Scientist: The target is a Bromo domain-containing protein from Pseudomonas: MTWTDEDMCIAQWMLAEYRKQDYLPQAVAAREIRLMFGNAHVYQNRHGNWAVNKPILEAFKALTAEYVVWSRSFQLWRPRTAQDPAGIRVSR

The starting minibinder is: MKELLMLFIHAIAVKFGASLSDFKEIKEKAEELMKEGKDEETVAREIMDFVVEMQKEKGKLSEADKDPEVQKKIFDKHYNGVKKELGQ

Folding the sequences together gives this model.
Amino acid sequence: MTWTDEDMCIAQWMLAEYRKQDYLPQAVAAREIRLMFGNAHVYQNRHGNWAVNKPILEAFKALTAEYVVWSRSFQLWRPRTAQDPAGIRVSR
Amino acid sequence: MKELLMLFIHAIAVKFGASLSDFKEIKEKAEELMKEGKDEETVAREIMDFVVEMQKEKGKLSEADKDPEVQKKIFDKHYNGVKKELGQ
């Protein structure tokens, strides 16, 4: 887990955005990060979709360890539900 | 009810290329629709129709996505997908 102070600052912004409605699509977050913090923090994946750099995602995971699940199907973070196995942070 | 609609809103909005500001408009419309006492699936349908029309007006809707049969398939896929993910 090797993130900078700036990576953590951006992850804290992501948490604030998530908390506004308990959902955060990665592509939306990546676009906003690019506009607010610059191109160095995001990349386009092989499908052409904007994604957030891994150190920022690791910082975000550390900030949300207990209650936020990554949905592979919908490419977004959402609240843990009863259907999510204990200790598992990736749906599907 | 709220969990399913919230996941569906975000899934559909992303599918149709919504920005962060578009999400604000979509959420406000969804809250209005949920106050009308309609069932969950009807609300989901009306939210998607709103998103489609909003993106069409902004020039963000592909020609394929203007086709009602394509829209029906998109709705079914995403609505069933969110139900499956949430165990509903």
């Amino acid at each position: 887990m090797t993130w900078t102070d700036e990576d953590m600052c951006i992850a804290q912004w992501m948490l604030a955005e998530y908390r506004k409605q308990d959902y955060l699509p990665q592509a939306v977050a990546a676009r906003e990060i690019r506009l607010m913090f610059g191109n160095a923090h995001v990349y386009q994946n092989r499908h052409g979709n904007w994604a957030v750099n891994k150190p920022i995602l690791e910082a975000f995971k550390a900030l949300t360890a207990e209650y936020v699940v990554w949905s592979r199907s919908f490419q977004l973070w959402r609240p843990r539900t009863a259907q999510d196995p204990a200790g598992i942070r990736v749906s599907r | 009810m709220k969990e399913l609609l919230m996941l569906f809103i975000h899934a559909i909005a992303v599918k149709f290329g919504a920005s962060l500001s578009d999400f604000k408009e979509i959420k406000e419309k969804a809250e209005e629709l949920m106050k009308e006492g309609k069932d969950e699936e009807t609300v989901a349908r009306e939210i998607m129709d709103f998103v489609v029309e909003m993106q069409k007006e902004k020039g963000k809707l592909s020609e394929a996505d203007k086709d009602p049969e394509v829209q029906k398939k998109i709705f079914d896929k995403h609505y069933n997908g969110v139900k499956k993910e949430l165990g509903q």

Colleague: All structures and outcomes here are computed, with nothing measured in a lab.

Scientist: The first round changes G to K at position 81, where the binder grazes target F74. Does that weaken or strengthen the association?

Colleague: It is predicted to weaken it greatly. K81 lies against target S73 and F74, and both it and binder E85 gain hydrogen bonds to S73. These added contacts don't explain the loss.

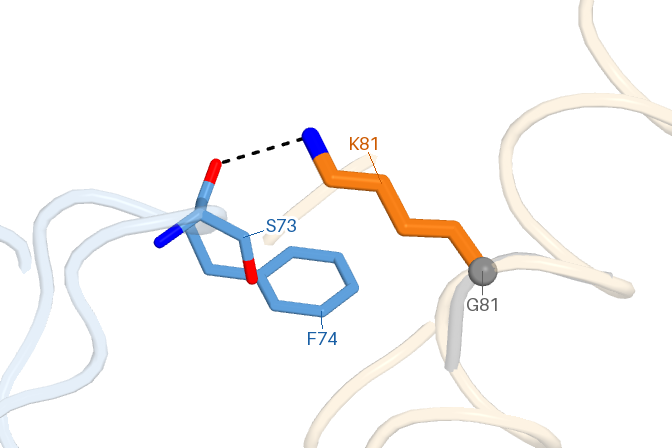
G to K at position 81, with the old residue gray, the new one orange and target S73 and F74 blue. Throughout, dashed lines are the polar contacts of just the one model drawn; the text follows the consensus of the predictions, so the two can differ.

Scientist: Binder L7 touches target Y23, F74, L76 and R78. How does L to V at position 7 affect the favourability of binding?

Colleague: Predicted favourability goes down. The binder shifts, and V7 keeps only R78. Valine is probably too short to span this patch.

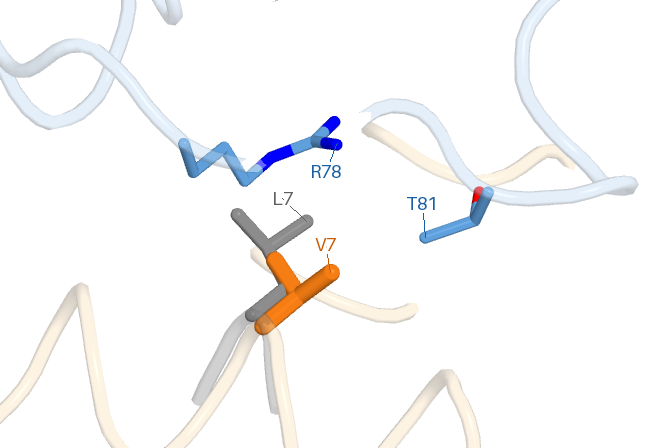
L to V at position 7, with target R78 and T81 and the parent overlaid on the new pose.

Scientist: Binder V82 rests on target F74. Weaker or stronger with V to A at position 82?

Colleague: Neither, as modelled, so the parent stays. Alanine still reaches F74, which suggests a small side chain suffices.

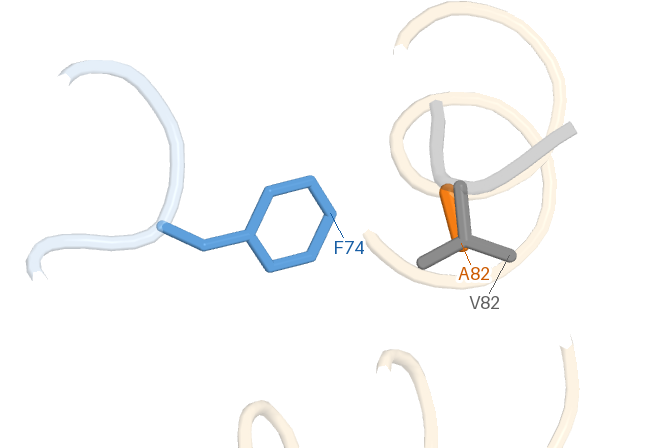
V to A at position 82, with target F74.

Scientist: In the binder's second helix, K27 brushes target K20 and Q21. What does K to R at position 27 do to the association?

Colleague: It strengthens it in the prediction, and this becomes the parent. R27 settles against Q21, perhaps because arginine's broad, polar tip suits the amide.

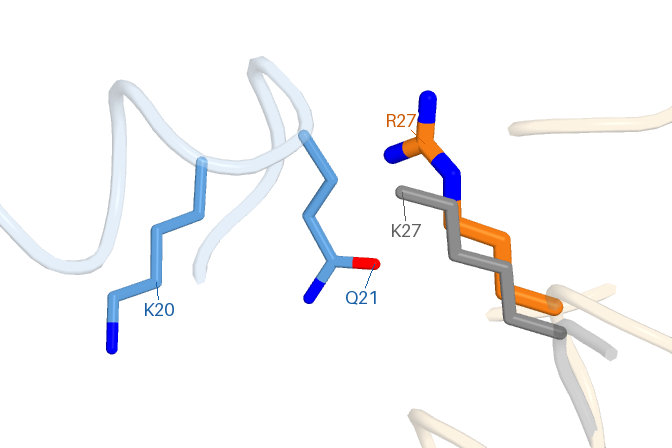
K to R at position 27, with target K20 and Q21.

Scientist: On this parent, G81 still skims target F74. Is binding more or less favourable with G to K at position 81?

Colleague: Less favourable, as computed. Lysine again meets target S73 and F74, while binder L7 and E85 lose packing against target R78. Its bulk may disturb the neighbouring contacts.

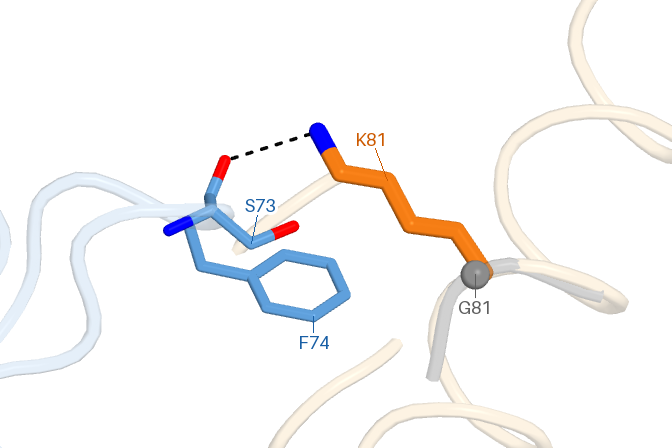
G to K at position 81, with target S73 and F74.

Scientist: Binder M6 leans on target Y23. Weaker or stronger with M to E at position 6?

Colleague: Much weaker, by prediction. The binder moves, E6 meets target F74, and binder L7 loses target Y23, L76 and R78. A carboxylate probably replaces methionine poorly against an aromatic ring.

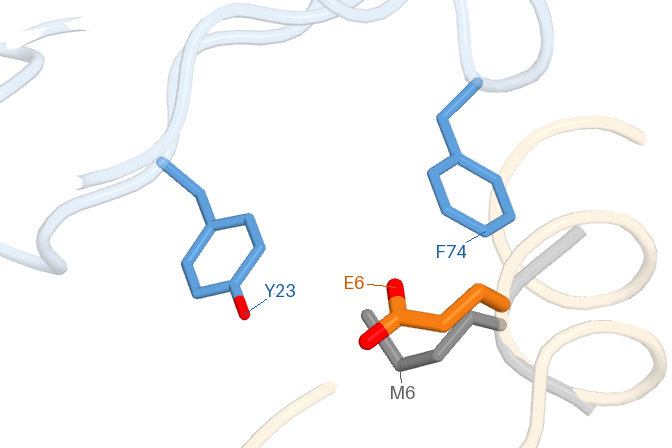
M to E at position 6, with target Y23 and F74 and the parent overlaid on the new pose.

Scientist: Binder R27 lies against target Q21. Does R to F at position 27 weaken or strengthen the association?

Colleague: The modelled association weakens sharply. F27 finds no lasting partner, suggesting this spot prefers a long, polar side chain.

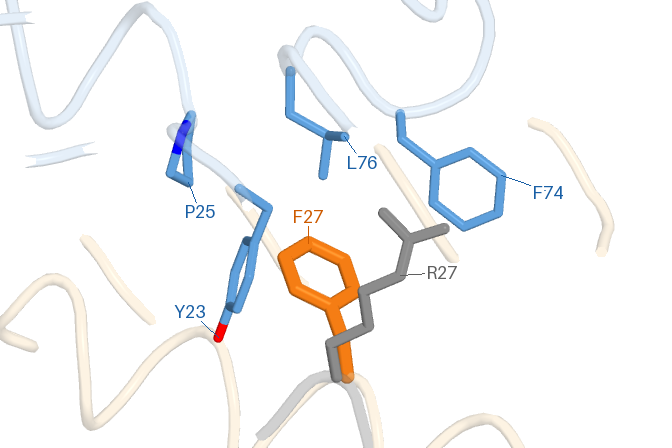
R to F at position 27, with target Y23, P25, F74 and L76 and the parent overlaid on the new pose.

Scientist: Binder A11 touches target F74. How does favourability respond to A to T at position 11?

Colleague: It is predicted to fall. T11 still touches F74, but its hydroxyl may be poorly accommodated beside the nonpolar ring.

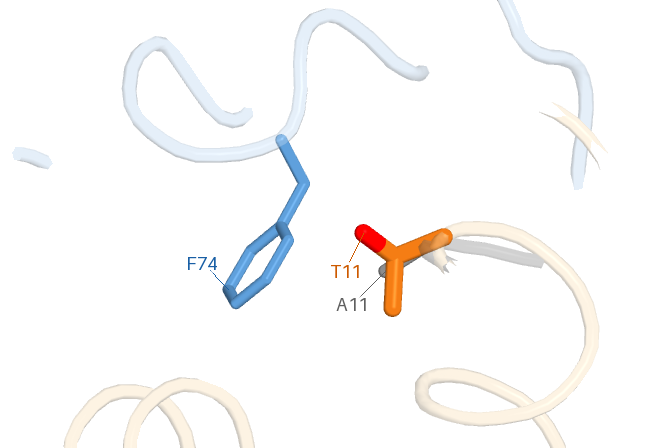
A to T at position 11, with target F74.

Scientist: Further along that first helix, binder V14 sits on target P25. Weaker or stronger with V to L at position 14?

Colleague: Far weaker in the prediction, which cannot place the binder reliably. Leucine may overfill a snug site, though there are no dependable contacts to confirm that.

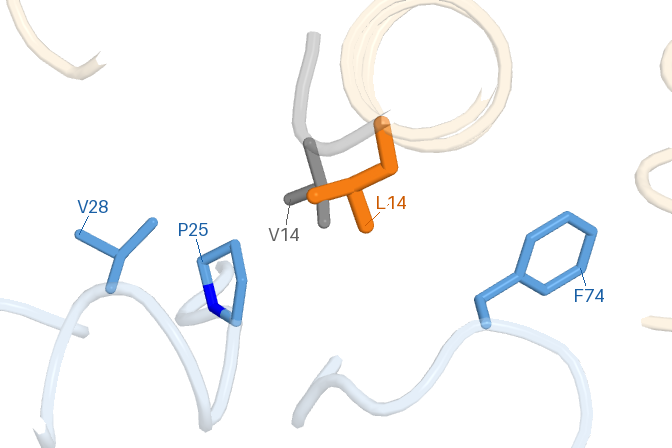
V to L at position 14, with target P25, V28 and F74.

Scientist: Binder L20 nestles against target W13, V28 and E32. What happens to the association with L to V at position 20?

Colleague: It is expected to weaken greatly, and no trustworthy arrangement emerges. Valine may lack the reach, and it is also less suited to a helix.

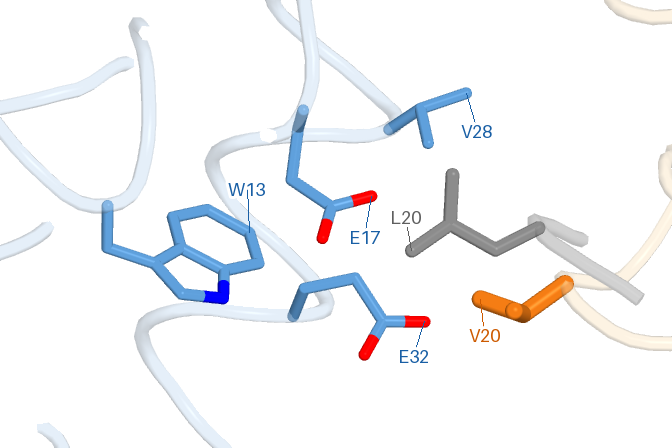
L to V at position 20, with target W13, E17, V28 and E32.

Scientist: Back to binder A11, beside target F74. Does A to V at position 11 raise or lower favourability?

Colleague: Computed favourability is essentially unaffected, and the parent keeps alanine. V11 retains the F74 contact. Since valine resembles threonine in shape, the earlier loss probably reflects polarity more than size.

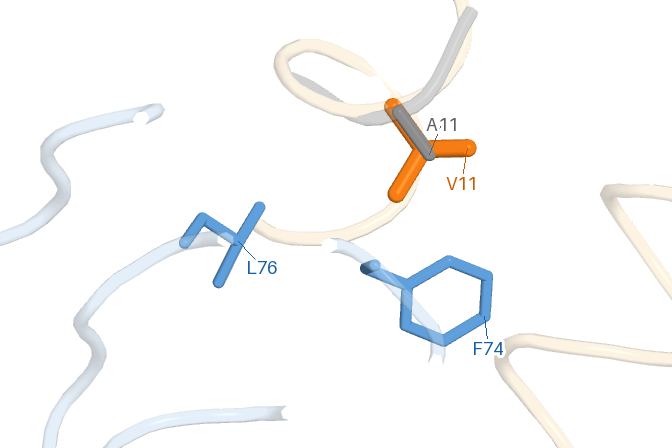
A to V at position 11, with target F74 and L76.

Scientist: Binder F23 makes only glancing contact with target P25 and V28. Weaker or stronger with F to L at position 23?

Colleague: Stronger, as predicted, and the change is kept. L23 fits against P25, binder M6 gains target Q21, and binder R27 hydrogen-bonds to the backbone of target Y23. The smaller side chain may let its neighbours settle closer.

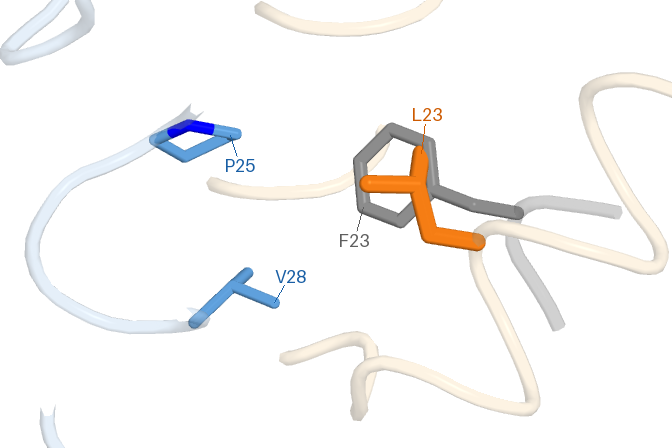
F to L at position 23, with target P25 and V28.

Scientist: In a binder loop, A18 just reaches target V28 and R31. Does A to Y at position 18 weaken or strengthen the association?

Colleague: It weakens the predicted association. The ring adds no real contact, and binder R27 loses its hydrogen bond to target Y23. Bulk here may nudge the adjoining helix.

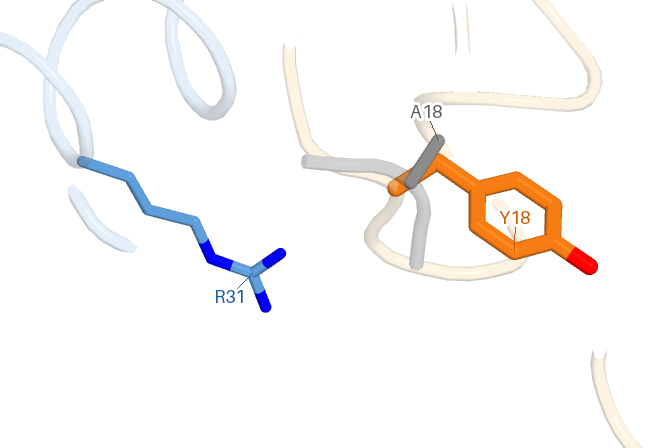
A to Y at position 18, with target R31.

Scientist: Binder E85 hydrogen-bonds to target S71, touches F74 and forms a salt bridge with R78. How is favourability affected by E to L at position 85?

Colleague: It drops steeply in the prediction, leaving the binder's placement uncertain. The likely cause is that leucine can supply neither the hydrogen bond nor the charge.

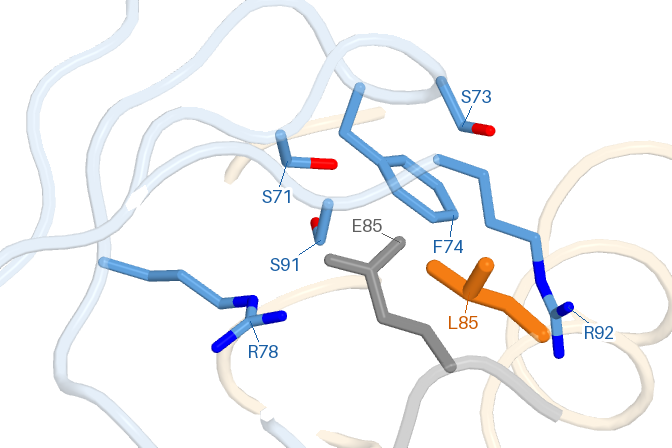
E to L at position 85, with target S71, S73, F74, R78, S91 and R92.

Scientist: This round pairs L to I at position 7 with L to W at position 20. Binder L7 covers target Y23, F74, L76 and R78, and binder L20 meets target W13, V28 and E32. Weaker or stronger?

Colleague: Weaker, as modelled. I7 loses target L76, although W20 adds target E17, L24 and A29. Either change could be responsible, since neither appears alone.

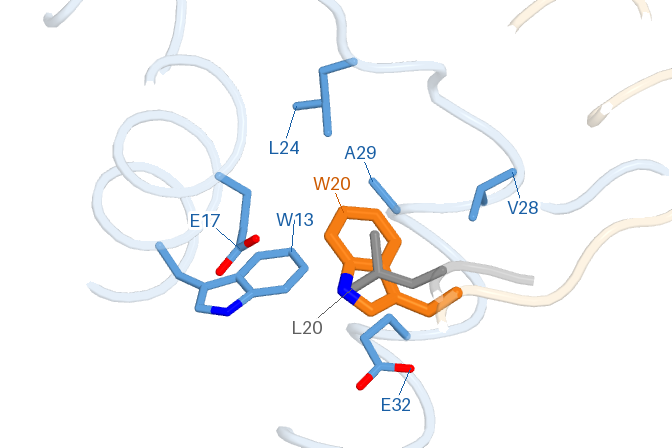
L to W at position 20, with target W13, E17, L24, V28, A29 and E32.

Scientist: Next come K to Y at position 24 and M to V at position 48. Neither old residue has a steady target contact. Does the pair weaken or strengthen the association?

Colleague: It is predicted to strengthen it, and both enter the parent. Y24 hydrogen-bonds to target E17 and K20 and lies along K20, while binder E31 gains a hydrogen bond to target Q21. V48 has no lasting target contact. Tyrosine's ring and hydroxyl plausibly suit this site, but the two effects aren't separated.

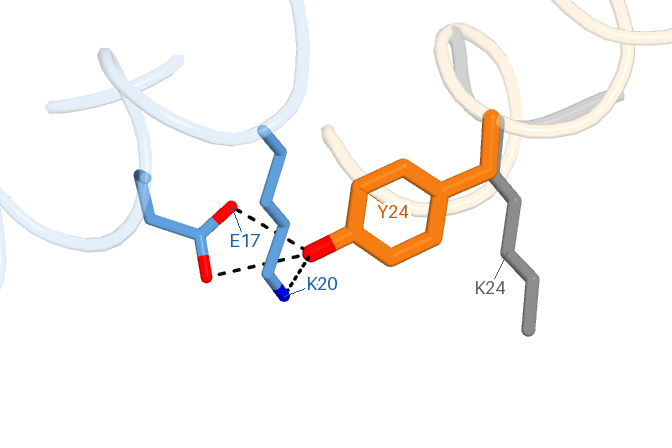
K to Y at position 24, with target E17 and K20.

Scientist: Binder K84 sits near the like-charged target R92, and binder E85 engages target S71, F74 and R78. How does favourability respond to K to F at position 84 with E to R at position 85?

Colleague: Computed favourability falls a long way. The binder shifts, F84 finds no steady partner, and R85 keeps only F74. Repulsion from target R78 is plausible, though the change at 84 may contribute.

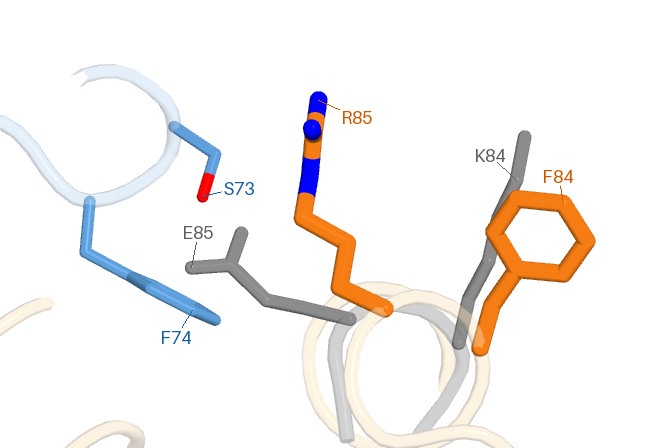
K to F at position 84 and E to R at position 85, with target S73 and F74 and the parent overlaid on the new pose.

Scientist: Which design is best overall?

Colleague: The one carrying L23, Y24, R27 and V48. It is predicted to bind far better than the start, with a confidently modelled interface: MKELLMLFIHAIAVKFGASLSDLYEIREKAEELMKEGKDEETVAREIVDFVVEMQKEKGKLSEADKDPEVQKKIFDKHYNGVKKELGQ

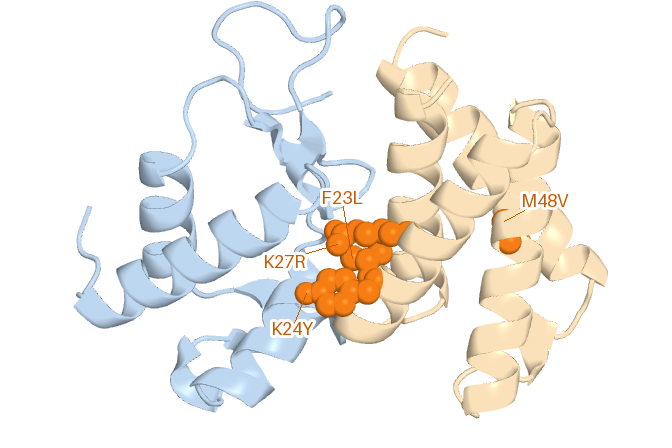
The final complex, with the target pale blue, the binder pale orange and side chains that differ from the start as orange spheres.

Scientist: What does this target want from a binder?

Colleague: The predictions favour closely fitted nonpolar side chains over target Y23, P25, F74 and L76: methionine at binder position 6, leucine at 7 and 23, valine at 14, and alanine or valine at 11 and 82. Leucine at 20 suits the patch around target W13 and V28.

Around these, they favour polar partners: glutamate at binder position 85 for target S71 and R78, arginine at 27 for target Q21 and the Y23 backbone, and possibly tyrosine at 24 for target E17 and K20.

They argue against shortening binder residues 7 or 20, enlarging 14 or 18, and placing glutamate at 6, threonine at 11, phenylalanine at 27 or lysine at 81. They also disfavour giving up the negative charge at 85.